Side-chain changes in a minibinder for a Chloroflexota CpXC domain-containing protein

The target was a CpXC domain-containing protein from Chloroflexota.

Target sequence: MQLRCTYCQTMFAIGREEKLIAIQSMNDENLQYYHAHCPKCRRANRVERLKLEHSYPNWQADLKAITDAPADDSQAGKKL

Starting binder sequence: MRYVLDYLREALDEIERRGPLPNFDMHDAIEFQELIAQDFNNGMSIETVKTSITNLINYLREEIPGFDKYYYIIMEMMRRQ

All structures and binding effects described here were predicted by computation, and none was measured.

Introducing N55I into the starting binder was predicted to lower binding sharply. N55, on the binder's helix 3, had hydrogen-bonded to the backbone of target M11 and rested against target F12. With isoleucine there, the complex could not be modelled reliably. An amide can satisfy an exposed backbone group on a strand and a hydrocarbon cannot, which probably explains the loss. The starting sequence remained the working design.

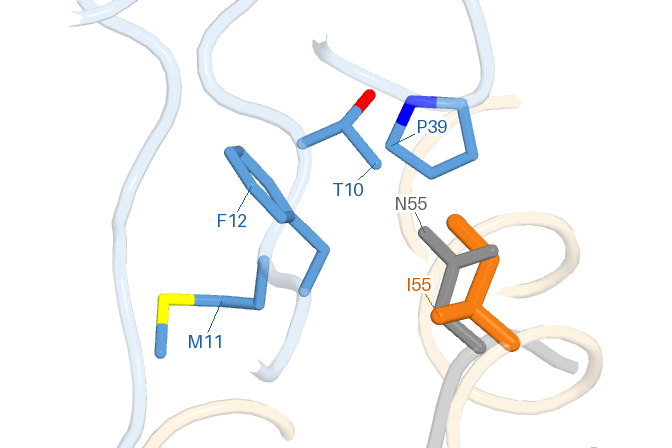
N55I beside target T10, M11, F12 and P39, with the old side chain in gray, the new one in orange and the target's residues in blue. Dashes in these pictures mark polar contacts in a single prediction; only those that persist from model to model count as bonds in the text.

The R18K change was about neutral for predicted binding. Position 18 lies on the binder's helix 1, and neither arginine nor lysine made lasting contact with the target from there. The exchange preserved a positive charge away from the interface, and it was not kept.

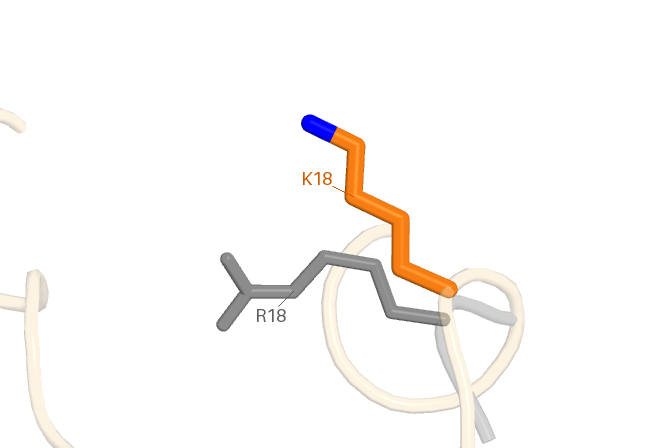
R18K, with no target residue near enough to be drawn.

When T51I/S52N/I64V was applied, modelled binding weakened greatly. On helix 3, T51 had lain against target T10 and K40, whereas isoleucine reached only K40. N52 kept the serine's contacts with target M11, including the backbone hydrogen bond, and loop position 64 stayed clear of the target. Elsewhere, binder D28 lost its hydrogen bond to the side chain of target Q2. Two larger neighbours may have shifted the helix on the target, but no single mutation could be blamed, and all were discarded.

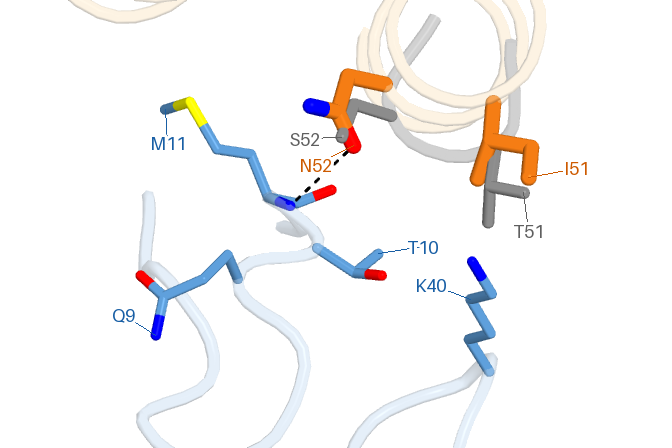
S52N and T51I with target Q9, T10, M11 and K40.

Introducing D28G/F32Y/Y59F cut predicted binding severely and left no dependable model of the complex. On helix 2, D28 had hydrogen-bonded to the backbone of target M1 and Q2 and to the Q2 side chain, while F32 had covered target Q2, M11, F12 and A13. Y59, on helix 3, had also bonded to the M1 backbone. The mutant removed both polar groups holding the target's N-terminus and added a hydroxyl to a closely packed ring. Any of these could have contributed, and the working design stayed as it was.

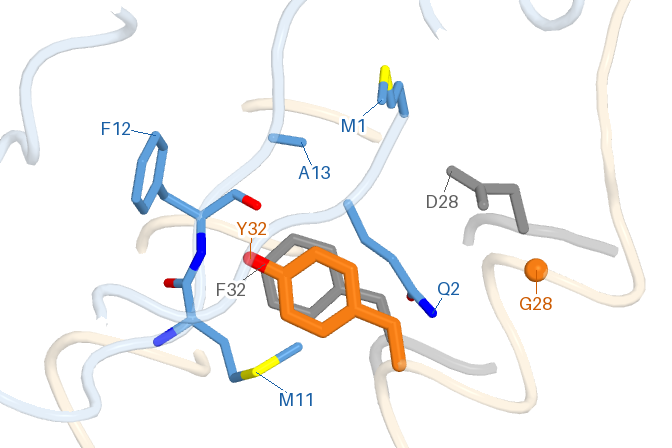
F32Y and D28G with target M1, Q2, M11, F12 and A13.

The E31Q/S52K change hurt predicted binding badly, and the binder's placement became uncertain. E31, on helix 2, had hydrogen-bonded to target Q2, something glutamine could in principle still do. S52 had sat against target M11 and bonded to its backbone, where a long, charged lysine may have found too little room. That makes position 52 the more natural suspect, although the pair was never separated. Neither mutation was retained.

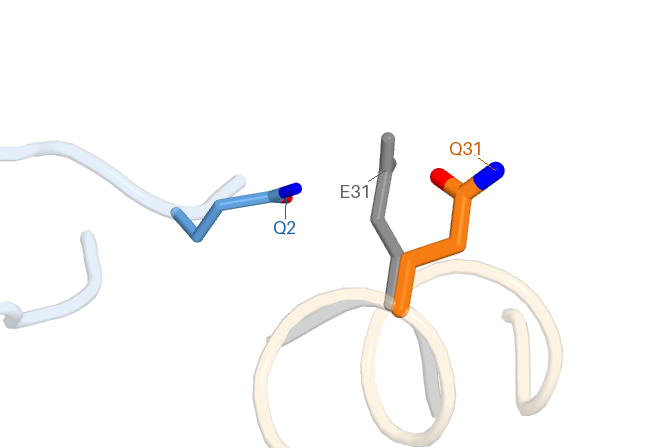
E31Q near target Q2, with the mutant laid onto the earlier design's pose.

When E31P/F32Y/N55K was applied, computed binding fell steeply, with no trustworthy arrangement of the two chains. Proline removed the group that had bonded to target Q2 and may have distorted helix 2. Tyrosine again added polarity to the ring over target M11 and F12, and lysine replaced the short amide that had met the M11 backbone. With both contacting helices altered, the cause could not be narrowed down, and the mutant was set aside.

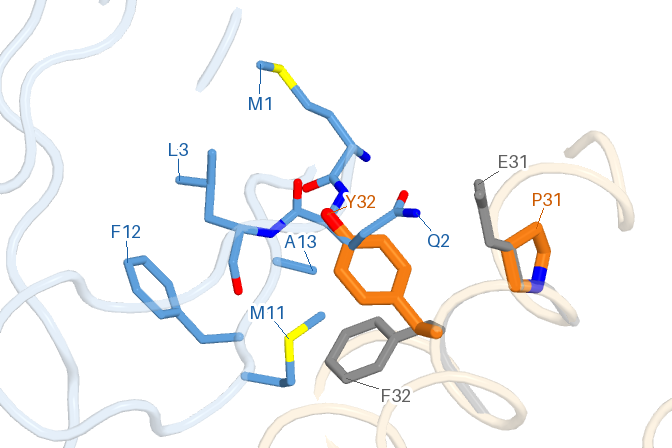
F32Y and E31P with target M1, Q2, L3, M11, F12 and A13, the mutant being laid onto the earlier design's pose.

Introducing F32V/N55V was predicted to reduce binding greatly and gave no credible complex. Valine is much smaller than phenylalanine and could hardly have spanned the surface from target Q2 to A13. At binder position 55, it shared isoleucine's inability to hydrogen-bond through its side chain. Staying hydrophobic at one site and becoming so at the other did not preserve the interface, and both mutations were dropped.

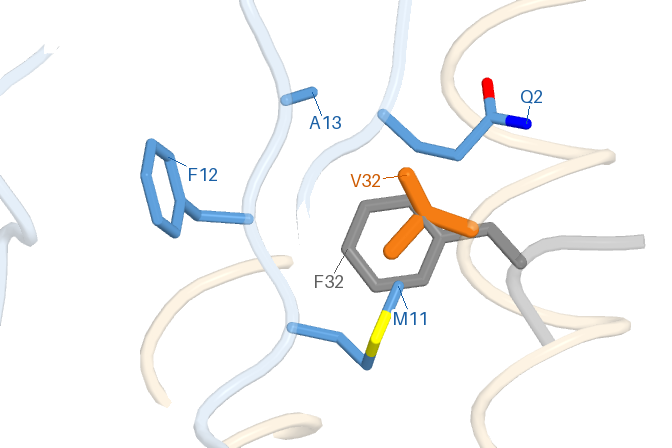
F32V with target Q2, M11, F12 and A13.

The T51V/Y59H/Y72D change helped predicted binding. V51 lay against target T10 and K40 as threonine had, with a methyl in place of the hydroxyl. H59 still touched target A13 but gave up the tyrosine's contact with G15 and its bond to the M1 backbone. Position 72, on helix 4, was away from the target before and after, and binder D28 lost its bond to the Q2 side chain. These contacts do not explain the gain, though they suggest that the tyrosine's hydrogen bond was dispensable. All three mutations entered the working design.

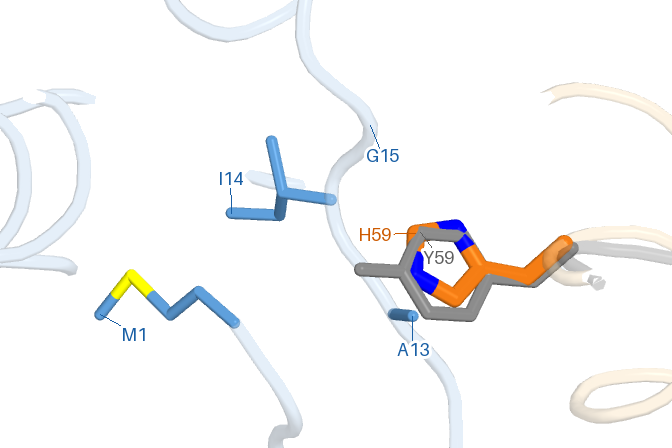
Y59H with target M1, A13, I14 and G15.

When D28Q/F32W was applied to this new working design, predicted binding dropped sharply and the binder found no well-defined position. D28 had still been bonded to the backbone of target M1, and glutamine was both longer and uncharged. Tryptophan kept an aromatic ring at position 32 but may have been too large for the space over target M11, F12 and A13. The mutant was not carried forward.

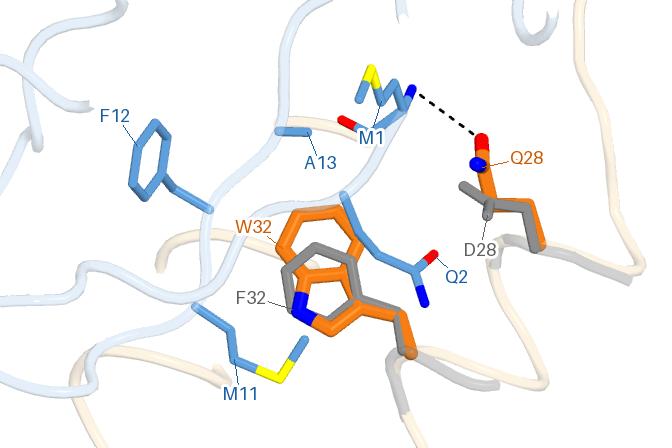
F32W and D28Q with target M1, Q2, M11, F12 and A13.

Introducing D28T/V51I lowered predicted binding, though less drastically than the preceding mutant. T28 only grazed target M1 and Q2, without the aspartate's backbone hydrogen bond, while I51 kept the valine's contacts with target T10 and K40. The visible loss was thus at position 28, although isoleucine had also appeared at position 51 in an earlier weakened mutant and could have shared the cost. The working design kept D28 and V51.

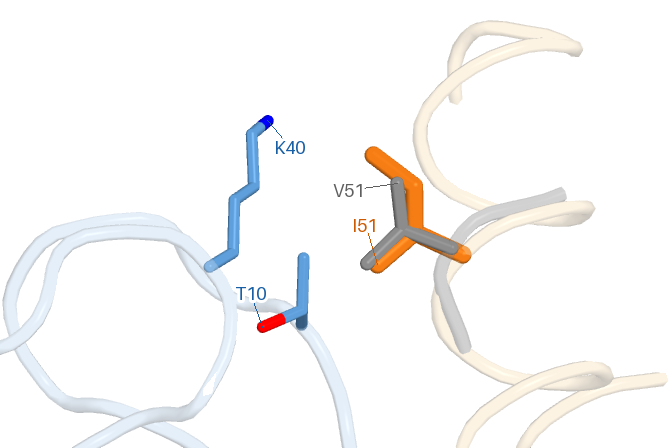
V51I with target T10 and K40.

The Q33H/T48D change improved predicted binding. In the working design, T48 on helix 3 had rested against target T10; aspartate instead formed a salt bridge with target K40. Position 33, on helix 2, made no persistent contact with either side chain. Binder D28 also came to lie against target Q2, while V51 drew away from T10 and S52 lost its packing against M11. Pairing a carboxylate with the lysine is the likeliest source of the gain, but it was not tested alone. Both mutations were kept.

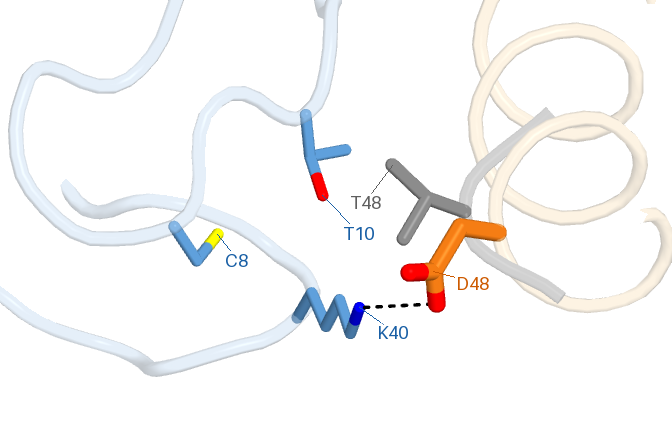
T48D with target C8, T10 and K40.

When N23Q/M44S/H59S was applied, modelled binding declined steeply and the docking became unreliable. In the binder's loops, N23 had lain against target R16 and M44 had just brushed target Q9, while H59 had covered target A13. The two serines removed bulk from separate parts of the interface, and glutamine lengthened the side chain beside R16. Lost packing is a plausible cause, though its location is unresolved. The working design was unchanged.

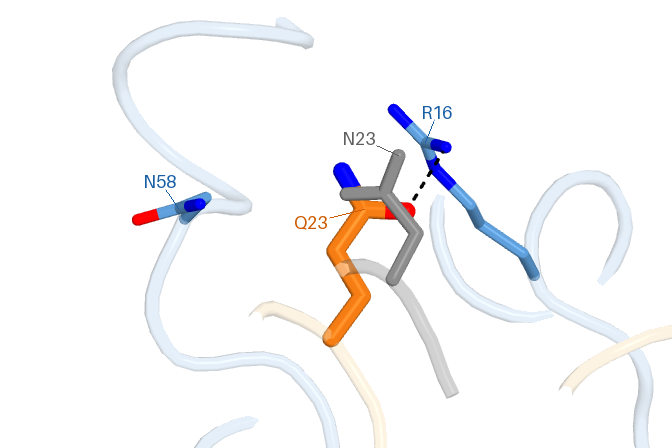
N23Q with target R16 and N58.

Introducing N55V on its own was predicted to lower binding greatly, again without a reliable complex. Valine is close to asparagine in size, but it branches near the backbone and has no polar group to offer the backbone of target M11. Together with N55I, this mutant suggested that hydrophobic contact with target F12 could not stand in for the amide's hydrogen bond. N55 was retained.

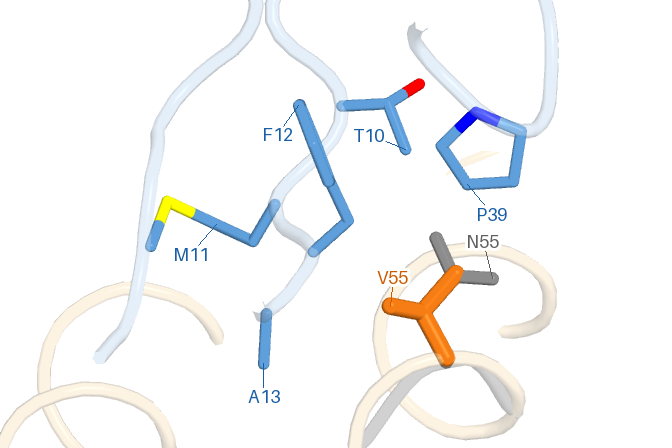
N55V with target T10, M11, F12, A13 and P39, the mutant being laid onto the earlier design's pose.

The F32Q/I36W change was very damaging to predicted binding, and no convincing bound structure emerged. F32 and I36, one turn apart on helix 2, had both pressed against target M11. Glutamine replaced the broad nonpolar ring with a flexible amide, while tryptophan added considerable bulk next to it. Moving the aromatic group along the helix apparently did not rebuild the fit around the methionine, and the mutant was rejected.

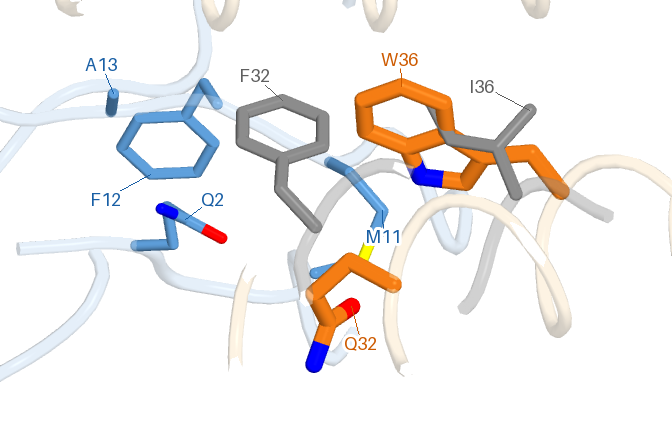
F32Q and I36W with target Q2, M11, F12 and A13.

When L35N was applied, predicted binding strengthened. L35, on helix 2, had touched only target M11. Asparagine kept that contact and added a hydrogen bond to target Q2. Binder D28 gained hydrogen bonds to Q2 as well, while E31 no longer packed against it. As the only mutation, L35N could be credited with the gain, probably because this position borders both a nonpolar and a polar side chain, and a small amide suits both. It joined the working design.

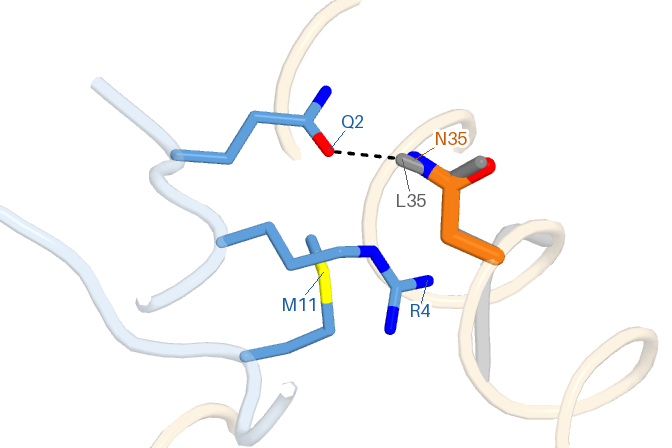
L35N with target Q2, R4 and M11.

Introducing D28N/N35Y brought a large fall in predicted binding and left the complex poorly defined. D28 had by now been resting against target M1 and Q2 and bonding to both the backbone and side chain of Q2. Asparagine kept its shape but removed the charge and turned an acceptor into a donor. Tyrosine replaced the small amide at position 35 with a large ring. Either could have upset the hydrogen bonds around Q2, and neither was kept.

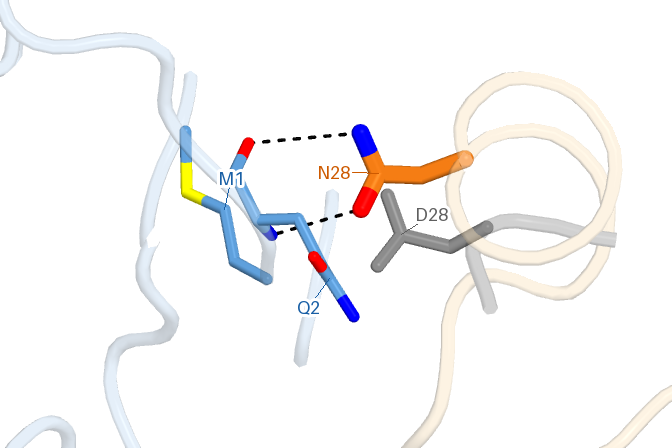
D28N with target M1 and Q2.

The D28S/F32Y change hurt computed binding severely, with the binder's position again in doubt. Serine was shorter than aspartate and uncharged, and probably could not reproduce its bonds to target Q2. Tyrosine brought a hydroxyl to the ring over target M11, F12 and A13. F32Y had now appeared in three much weaker mutants, but always with other mutations, so its own effect remained unknown. The working design stood.

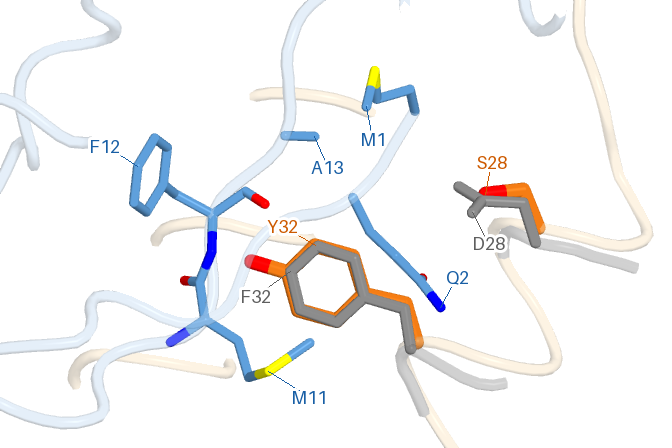
F32Y and D28S with target M1, Q2, M11, F12 and A13.

When D28H/F32R/V51D was applied, predicted binding weakened greatly and no dependable complex was obtained. Histidine displaced the carboxylate at the target's N-terminus, and arginine put a charge on the largely nonpolar patch that F32 had covered. Aspartate at position 51, where valine had lain against target K40, might have paired with that lysine, but it also sat one turn from binder D48, another negative charge. Any benefit was hidden in the overall loss, and the mutant was discarded.

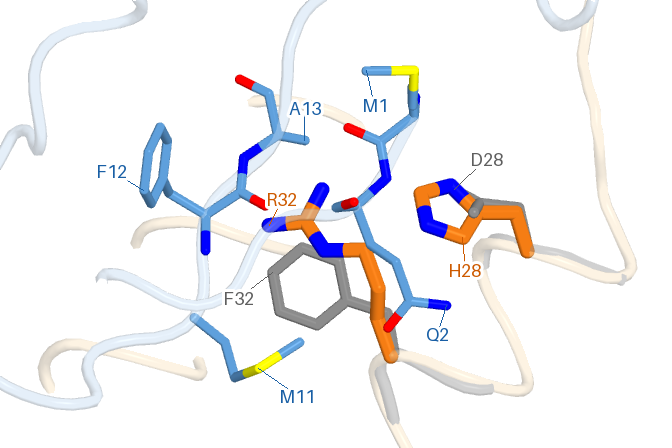
D28H and F32R with target M1, Q2, M11, F12 and A13, the mutant being laid onto the earlier design's pose.

The best design overall carried Q33H/L35N/T48D/T51V/Y59H/Y72D. It was predicted to bind far better than the starting binder, and its interface was modelled with confidence.

Final binder sequence: MRYVLDYLREALDEIERRGPLPNFDMHDAIEFHENIAQDFNNGMSIEDVKVSITNLINHLREEIPGFDKYYDIIMEMMRRQ

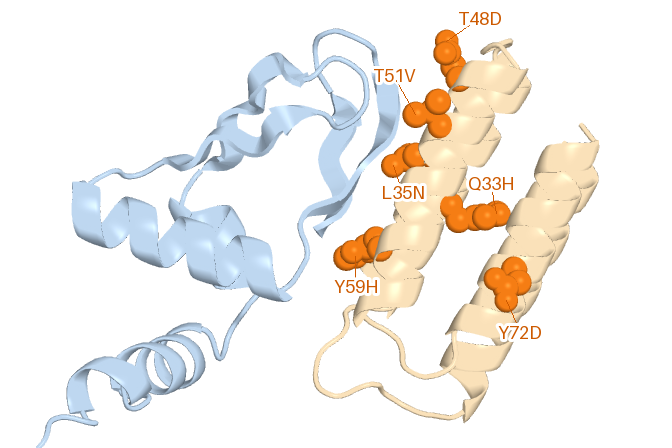
The whole final complex, with the target in pale blue, the binder in pale orange and the side chains that differ from the start as orange spheres.

The predictions favored a binder that laid helices 2 and 3 against the target's N-terminal strands, with nonpolar packing at the centre and polar groups around it. Binder F32 covered target Q2, M11, F12 and A13, with I36 beside it on M11. Binder S52 and N55 hydrogen-bonded to the M11 backbone, and D28, E31 and N35 to target Q2. The clearest evidence, from single mutations, favored asparagine at both positions 35 and 55.

Around this centre, the favored design paired acidic side chains with the target's basic ones, D39 with R4 and D48 with K40. A compact valine at binder position 51 lay against target K40, H59 rested on target A13, and N23 and E63 met target R16. Of these, D39 and E63 were never varied.

The predictions argued most directly against branched hydrophobic residues at binder position 55. They also disfavored every mutant that replaced D28 or F32, changed S52 to a larger residue, or put a bulky aromatic at position 35 or 36, although each of those carried more than one mutation. On this target, they favored keeping the central phenylalanine and surrounding it with short polar side chains matched to the nearby backbone, glutamine and positive charges.